How does a small helical protein grip a site made entirely of loops? On our target, an endospore appendages core domain-containing protein from Bacillales, these loops mix greasy leucine, proline and phenylalanine side chains with threonines, an asparagine and an aspartate. A binder has to cover the nonpolar surface while leaving the polar groups with partners, either its own or water.

The target sequence is: MGHGDFSCCDPKNFVQDKICNNFTVSGDDVVGADILYATNSNELIFSSGYIKNVGNFPITVQFVKGADPITGIGGTIVRQADVTSGGSFSFTVSRFDTVRAFATGATPLLPAAGEFCITPRYVIG

We start from this 64-residue minibinder: SLEPYKGLPREELERVVREQFEIFKRGLKGFSKEERKKLIRAMSELVKALGIDMNEEFNELLNQ

Co-folded model of the target and the binder:
């Protein structure tokens, strides 16, 4: 039986693999970046998803490999996007372990805000 | 959220808000005039909701 039981008993497919969260970011640079997604797995990840910016600040989002799993600092940037206020960014990104975000000018009092959805998959073979 | 600020002594609340205002102000330099207006008004409303009078500071920013 396929995972998620999509084909025989349940019309749901990969929805149970989808992770969606509302988020805020209060850091105005990479040192203060917030972690939107992190994995401790050493497996290759293929992912798709989107980020919506529902706040007033542009948000910089970085997909990185080799970042510190606790702080989110470091690593090699695999993909970067700047998401304008009211805008969105759809992605298909592989070979990363962390998604982090920051927003210039944001503070804890007035943070940037968004919705982040990701469907991570392991690379097979 | 304003919840973390509700229990602060008045002097500390003003200090924290003014520190964050300086970070916010520094970050505005890269934005267009219209983006700055939107952000300044949003920040002004939050500061007002905390009962802190910074109207002169926000008006100065709006007029730059």
């Amino acid at each position: 039986m396929g995972h998620g039981d999509f084909s025989c008993c349940d019309p749901k497919n990969f929805v149970q693999d989808k992770i969606c969260n509302n988020f805020t970011v209060s850091g105005d640079d990479v040192v203060g970046a917030d972690i939107l997604y992190a994995t401790n797995s050493n497996e290759l990840i293929f992912s798709s998803g989107y980020i919506k910016n529902v706040g007033n600040f542009p948000i910089t989002v970085q997909f990185v490999k080799g970042a510190d799993p606790i702080t989110g600092i470091g690593g090699t940037i695999v993909r970067q996007a700047d998401v304008t206020s009211g805008g969105s960014f759809s992605f298909t990104v592989s070979r990363f372990d962390t998604v982090r975000a920051f927003a210039t000018g944001a503070t804890p009092l007035l943070p940037a805000a968004g919705e982040f959805c990701i469907t991570p998959r392991y690379v097979i073979g | 959220s304003l919840e973390p600020y509700k229990g602060l002594p008045r002097e500390e609340l003003e200090r924290v808000v003014r520190e964050q205002f300086e970070i916010f102000k520094r970050g505005l330099k890269g934005f267009s005039k219209e983006e700055r207006k939107k952000l300044i008004r949003a920040m002004s409303e939050l500061v007002k909701a905390l009962g802190i009078d910074m109207n002169e500071e926000f008006n100065e920013l709006l007029n730059q």

Every structure and binding effect here is computed rather than measured.

In the starting model, the binder's first helix brings Gln20 to hydrogen bond with target Thr107 and the backbone of target Leu109. Binder Ile23 rests against that threonine, and binder Phe24 against target Phe57 and Leu110. From the binder's second helix, Leu39 meets target Asn56 and Phe57, while binder Ala42, Met43 and Leu46 gather around the target's leucine pair. The binder's loops contribute Tyr5 and Phe31.

Each trial makes two swaps in the current lead, the best binder design so far, and is compared with it.

## Trial 1: Positions 23 and 24

We swap Ile23 to Tyr and Phe24 to Ile, and get a far poorer predicted binder. The original pair covers target Thr107, Phe57 and Leu110, whereas the variant cannot be placed reliably. Enlarging one side chain while shrinking its neighbour may spoil the fit.

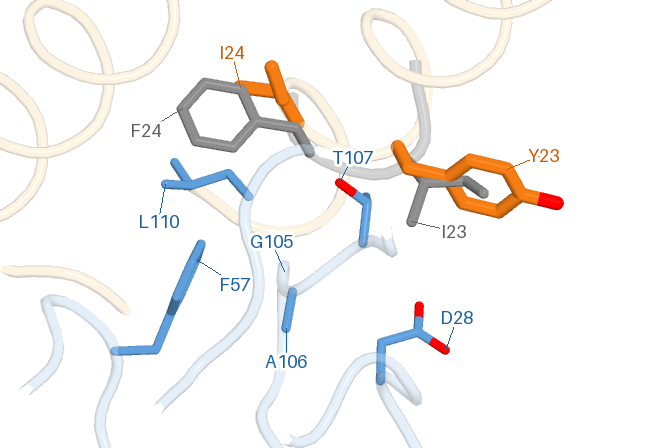
Ile23 to Tyr and Phe24 to Ile, overlaid on the earlier pose, with old side chains gray, new ones orange, and target residues, including Phe57, Thr107 and Leu110, blue. Only one of the repeated predictions is pictured each time, with dashes for its possible hydrogen bonds; the discussion ignores those that don't recur across predictions.

## Trial 2: Positions 20 and 27

Gln20 to Leu with Gly27 to His is predicted to destabilize the complex severely. No dependable pose emerges, so we can only infer why. Leucine cannot make glutamine's side-chain hydrogen bonds, and histidine adds bulk where glycine grazes target Thr104 and Gly105.

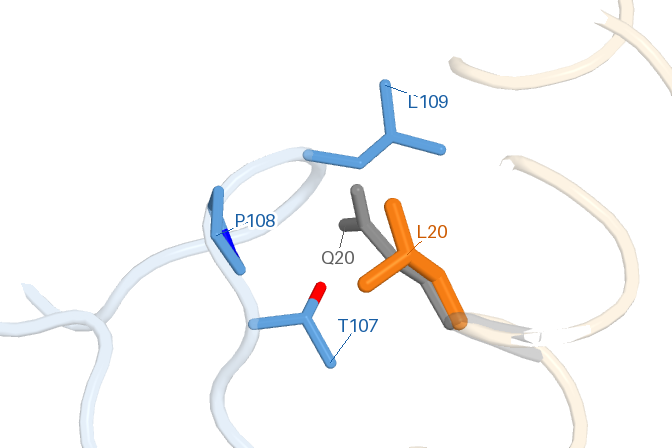
Gln20 to Leu, overlaid on the earlier pose beside target Thr107, Pro108 and Leu109.

## Trial 3: Positions 24 and 38

With Phe24 to Met and Lys38 to Glu, the design is predicted to bind much worse, and its placement becomes uncertain. A flexible chain replaces the ring lying against target Phe57 and Leu110, and a charge reverses near target Asn56. Either could be responsible.

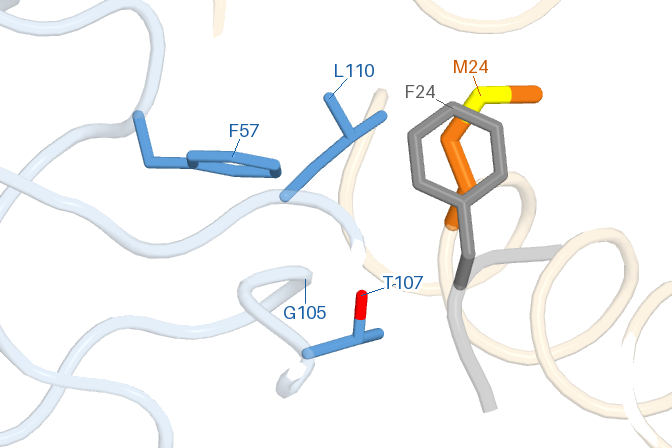
Phe24 to Met, with target Phe57 and Leu110.

## Trial 4: Positions 23 and 46

Ile23 to Ser and Leu46 to Ile leave predicted binding about the same. Serine gives up most of the contact with target Thr107, but the new isoleucine still covers target Leu109 and Leu110, and binder Val17 now reaches target Leu109. Loss and gain may cancel. The starting design remains the current lead.

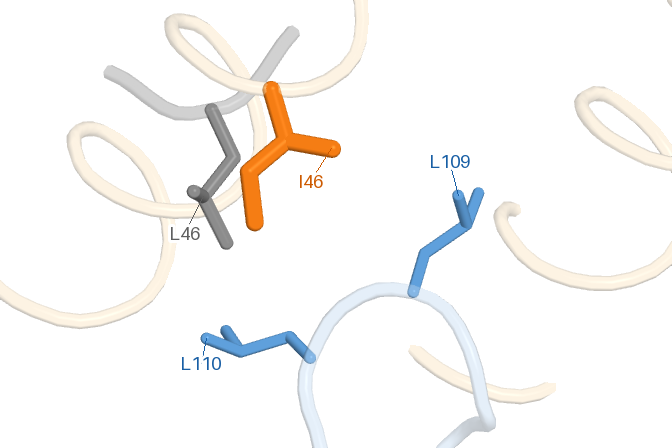
Leu46 to Ile beside target Leu109 and Leu110.

## Trial 5: Positions 2 and 24

Next come Leu2 to Lys and Phe24 to Val, which are expected to hurt badly. Binder Leu2 only brushes target Leu109, so suspicion falls on valine, probably too short to span target Phe57 and Leu110 as the ring does. There is no trustworthy model of the variant's interface to check this against.

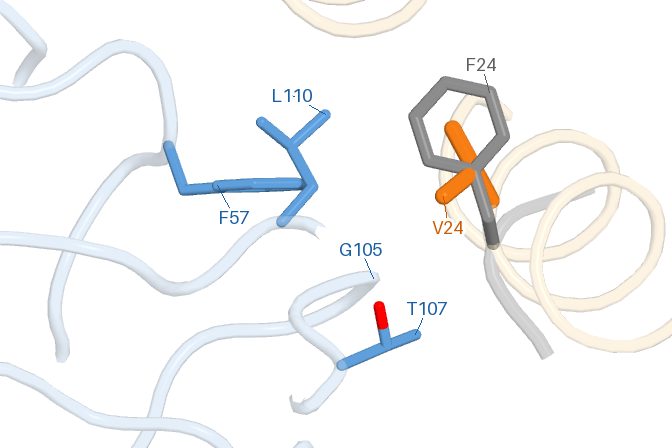
Phe24 to Val near target Phe57, Thr107 and Leu110.

## Trial 6: Positions 20 and 39

Swapping Gln20 to Asn and Leu39 to Ile gives a design predicted to bind far more weakly, with no clear position on the target. Both swaps keep the chemistry but alter the shape. The shorter amide may miss the backbone of target Leu109, and isoleucine's earlier branch may sit poorly against target Asn56 and Phe57.

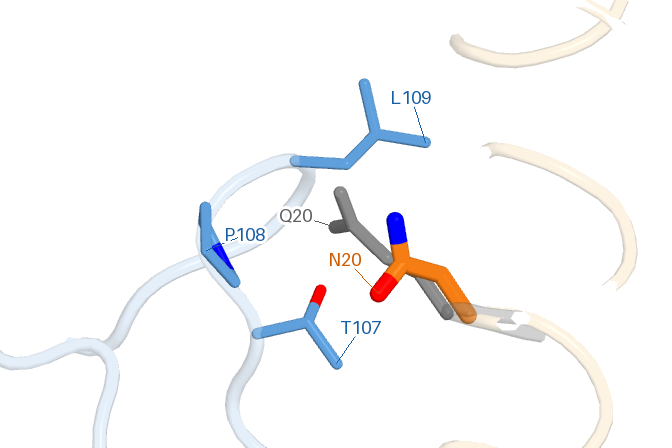
Gln20 to Asn, superimposed on the earlier pose with target Thr107, Pro108 and Leu109.

## Trial 7: Positions 5 and 42

Tyr5 to Phe with Ala42 to Met is predicted to stabilize the complex. Tyrosine touches target Leu109, and phenylalanine adds target Pro108. Methionine keeps alanine's contact with target Leu110 and extends to target Asn56, which also gains a hydrogen bond from binder Lys38. Fuller coverage of the loops plausibly explains the gain, though we cannot credit either swap alone. Both enter the current lead.

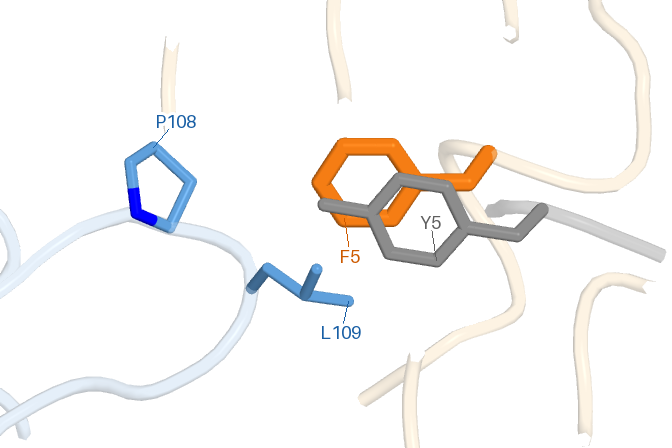
Tyr5 to Phe beside target Pro108 and Leu109.

## Trial 8: Positions 5 and 46

Returning Phe5 to Tyr while changing Leu46 to Pro makes no appreciable difference to predicted binding. Both positions keep target Leu109, but tyrosine loses target Pro108 and proline loses target Leu110. Binder Phe24 also parts from target Leu110, and binder Phe31 from target Phe57. Perhaps in compensation, binder Val17 and Gln20 settle against target Leu109. Neither swap is kept.

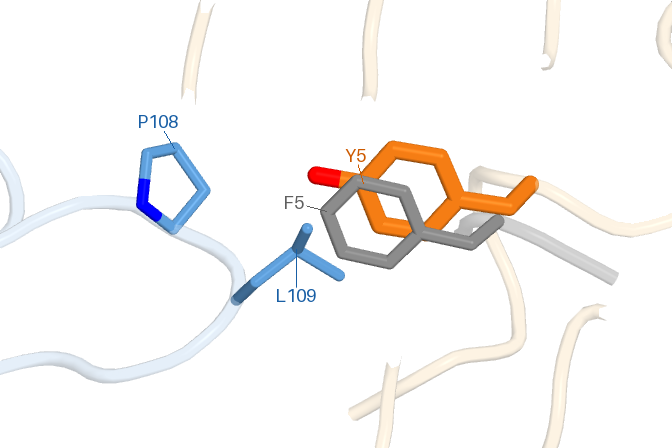
Phe5 to Tyr, with target Pro108 and Leu109.

## Trial 9: Positions 2 and 5

Leu2 to Ile plus Phe5 to Arg yields a much poorer predicted binder, without a reliable pose. Binder Leu2 is marginal to the interface, so the likelier problem is trading a nonpolar ring for a charge beside target Pro108 and Leu109.

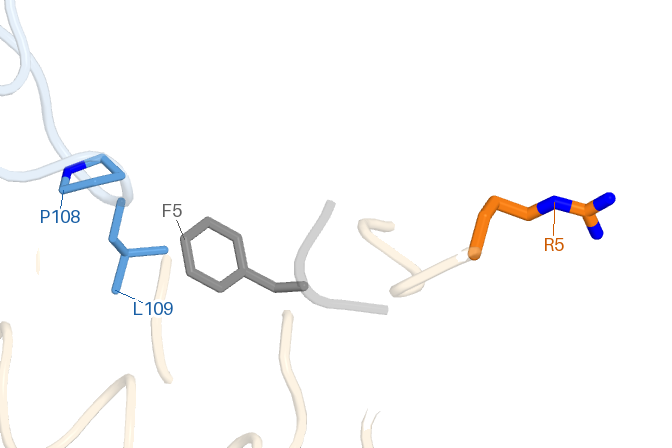
Phe5 to Arg, laid over the earlier pose near target Pro108 and Leu109.

## Trial 10: Positions 35 and 46

Now we pair Glu35 to Gln with Leu46 to Pro, and the design is predicted to bind more tightly. Glutamate has no steady target contact, and glutamine only skims target Asn56. Proline again gives up target Leu110 and keeps target Leu109, as binder Val17 and Gln20 close in on the latter.

Compared with trial 8, the advantage could come from keeping binder Phe5 or from removing the charge; the contacts do not settle it. This becomes the current lead.

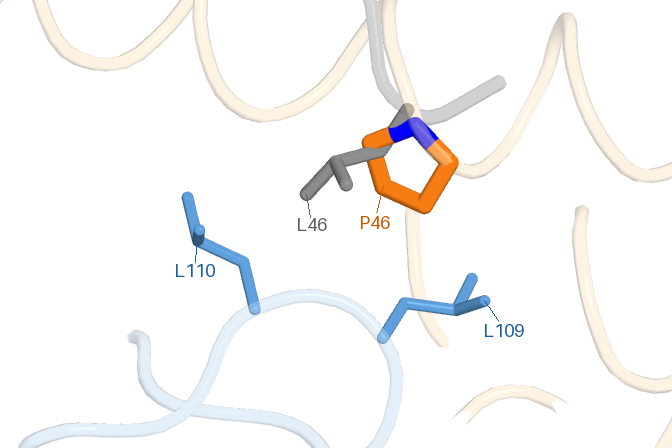
Leu46 to Pro beside target Leu109 and Leu110.

## Trial 11: Positions 17 and 23

Val17 to Ile and Ile23 to Phe are expected to hurt considerably. Binder position 17 touches target Leu109 either way. At position 23, however, the current lead's isoleucine lies against target Asp28 and Thr107, and phenylalanine leaves both for target Val31. The ring may be too large for the original spot.

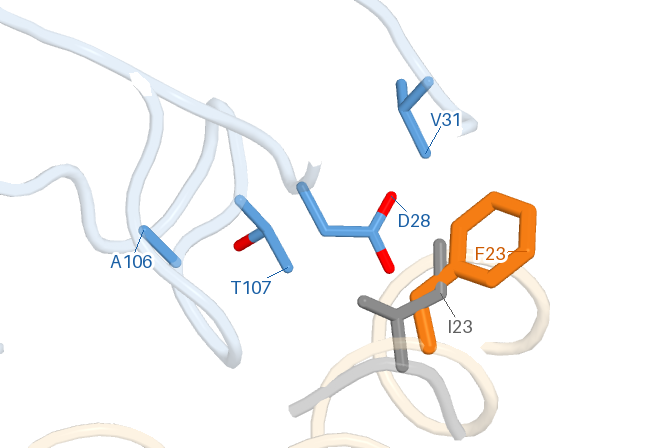
Ile23 to Phe among target Asp28, Val31 and Thr107.

## Trial 12: Positions 31 and 43

Phe31 to Met together with Met43 to Phe makes a better predicted binder. Binder position 31 loosens its hold on target Phe57 and Pro58, while position 43 meets target Leu109 and Leu110 as before, now with a rigid ring that may fit them more snugly. Elsewhere, binder Ile23 adds target Gly105, and binder Arg26 forms a salt bridge with target Asp28. The gain belongs to the pair, and both swaps pass into the current lead.

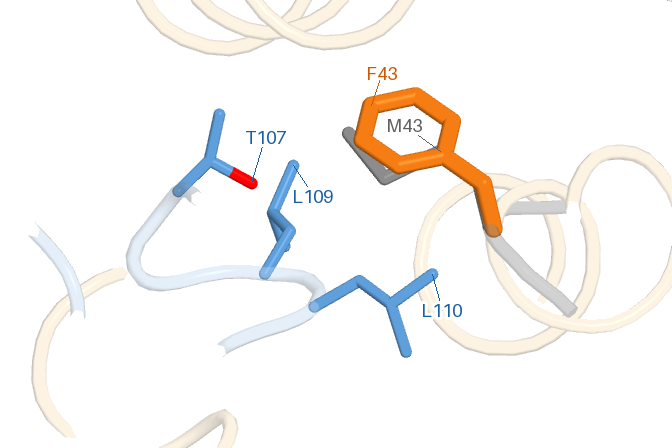
Met43 to Phe, with target Thr107, Leu109 and Leu110.

## Trial 13: Positions 20 and 23

After Gln20 to Lys and Ile23 to Leu, the design is predicted to bind far worse and finds no convincing placement. Lysine may be unable to reproduce glutamine's hydrogen bond to the backbone of target Leu109, and leucine presents a different shape to target Asp28, Gly105 and Thr107.

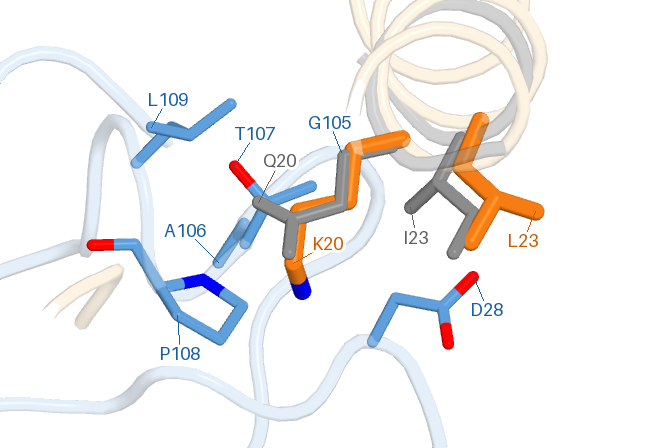
Gln20 to Lys and Ile23 to Leu, overlaid on the earlier pose with target Asp28, Thr107 and Leu109.

## Trial 14: Positions 24 and 26

Phe24 to Tyr and Arg26 to His are predicted to destabilize the complex greatly. Tyrosine retains target Phe57 and Leu110, but histidine loses the salt bridge to target Asp28 and merely grazes target Thr104. Binder Pro46 also slips off target Leu109. The lost charge pair is a plausible cause, though a hydroxyl in greasy surroundings could cost something too.

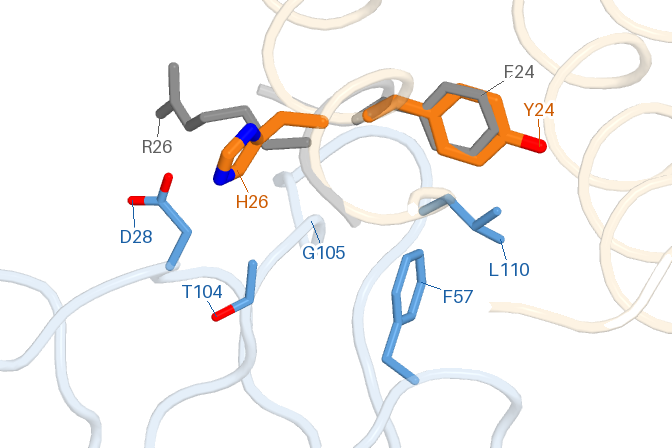
Phe24 to Tyr and Arg26 to His near target Asp28, Phe57, Thr104 and Leu110.

## Trial 15: Positions 2 and 43

We change Leu2 to Phe and Phe43 to Gln, and the result is predicted to bind much more weakly. The new ring at position 2 firms up a faint contact with target Leu109, while glutamine loses that residue and keeps only target Leu110. Extra contact at the edge apparently cannot pay for a polar amide against the leucines.

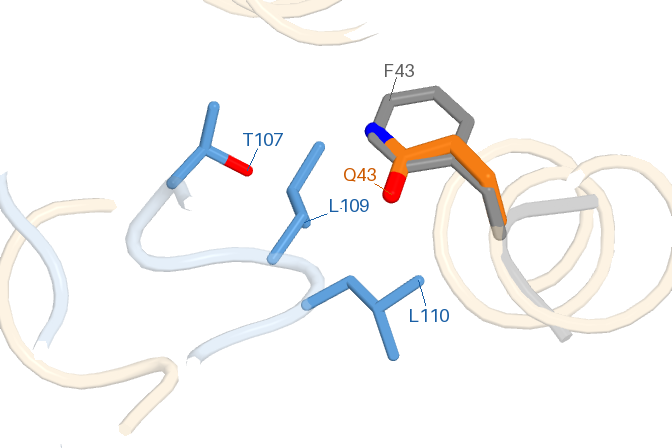
Phe43 to Gln beside target Leu109 and Leu110.

## Trial 16: Positions 23 and 27

Ile23 to Phe, this time with Gly27 to Leu, gives a far poorer predicted binder whose pose is unresolved. In the current lead, the isoleucine fits against target Asp28, Gly105 and Thr107, and the glycine skims target Thor104 and Gly105. Enlarging both probably crowds this stretch.

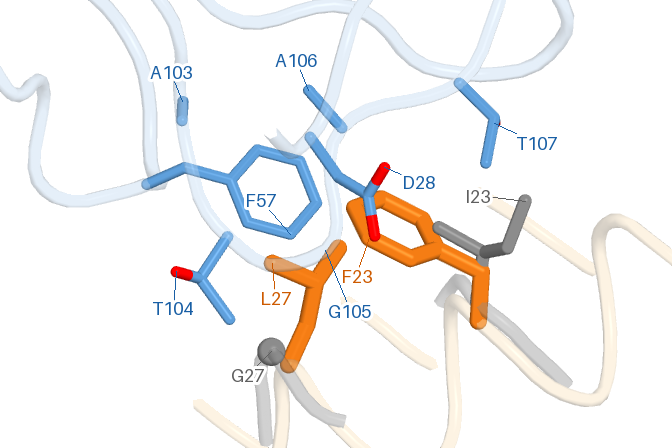
Ile23 to Phe and Gly27 to Leu, superimposed on the earlier pose near target Asp28, Thr104, Gly105 and Thr107.

## Trial 17: Positions 17 and 23

With Val17 to Ile and Ile23 to Thr, predicted binding is essentially unchanged. The new isoleucine keeps target Leu109, and threonine, branched like the residue it replaces, keeps target Asp28, Gly105 and Thr107. Since trial 11 also carries Val17 to Ile, its loss points to the phenylalanine. The current lead stands.

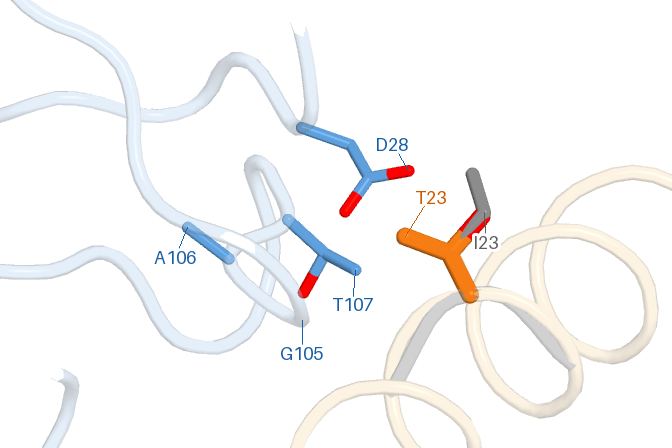
Ile23 to Thr among target Asp28, Gly105 and Thr107.

## Trial 18: Positions 26 and 43

Arg26 to Lys combined with Phe43 to Asn is expected to hurt a great deal, and the complex cannot be modelled with confidence. Lysine keeps the charge but may not reach target Asp28 as arginine does. Asparagine, small and polar, seems a poor cover for target Leu109 and Leu110.

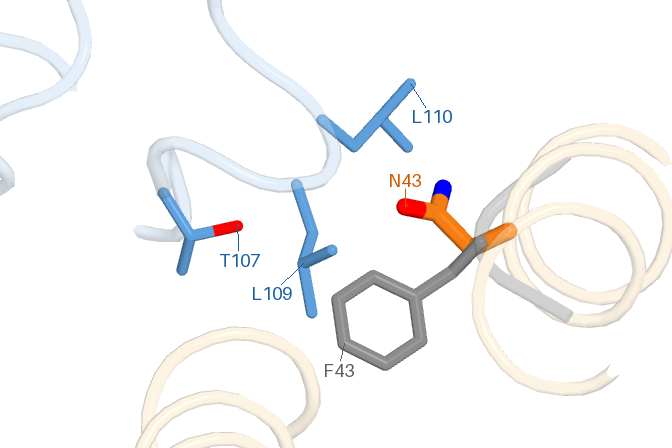
Phe43 to Asn, laid over the earlier pose beside target Leu109 and Leu110.

## Trial 19: Positions 24 and 43

The variant with Phe24 to Met and Phe43 to Glu is predicted to bind much worse. Methionine leaves target Phe57 and Leu110 for a glancing contact with target Gly105. Glutamate loses target Leu109 and sits against target Leu110, where its charge is probably unwelcome.

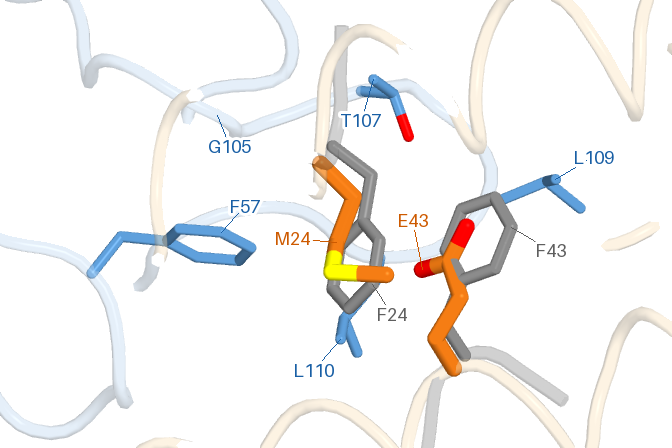
Phe24 to Met and Phe43 to Glu, with target Phe57, Gly105, Leu109 and Leu110.

## What this target wants

The best design overall comes from trial 12. It has a confidently modelled interface and is predicted to bind far better than the start. It carries Tyr5 to Phe, Phe31 to Met, Glu35 to Gln, Ala42 to Met, Met43 to Phe and Leu46 to Pro.

Its sequence is: SLEPFKGLPREELERVVREQFEIFKRGLKGMSKEQRKKLIRMFSEPVKALGIDMNEEFNELLNQ

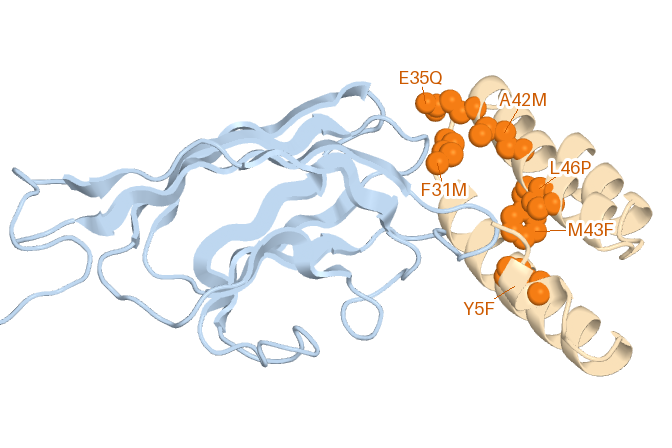
The whole final complex, with the target pale blue, the binder pale orange, and side chains that differ from the start as orange spheres.

The predictions favor a nonpolar cradle around the target's leucine pair. Binder Phe5, Val17 and Pro46 meet target Leu109, binder Phe24 and Met42 meet target Leu110, and binder Phe43 spans both. Alongside, binder Phe24 and Leu39 cover target Phe57.

Around that cradle, they favor polar side chains with the reach to find a partner: binder Gln20 for the backbone of target Leu109, binder Arg26 for target Asp28, and binder Lys38 for target Asn56. Binder position 23 seems to suit isoleucine or something smaller, such as threonine or serine, and position 27 appears best left as glycine.

They disfavor rings at binder position 23, bulk at 27, arginine at 5, polar or charged side chains at 43, and every replacement tried for binder Gln20, Phe24 or Arg26. Because the swaps come in pairs, each of these lessons is an inference, firmest where the same outcome recurs with different companion swaps.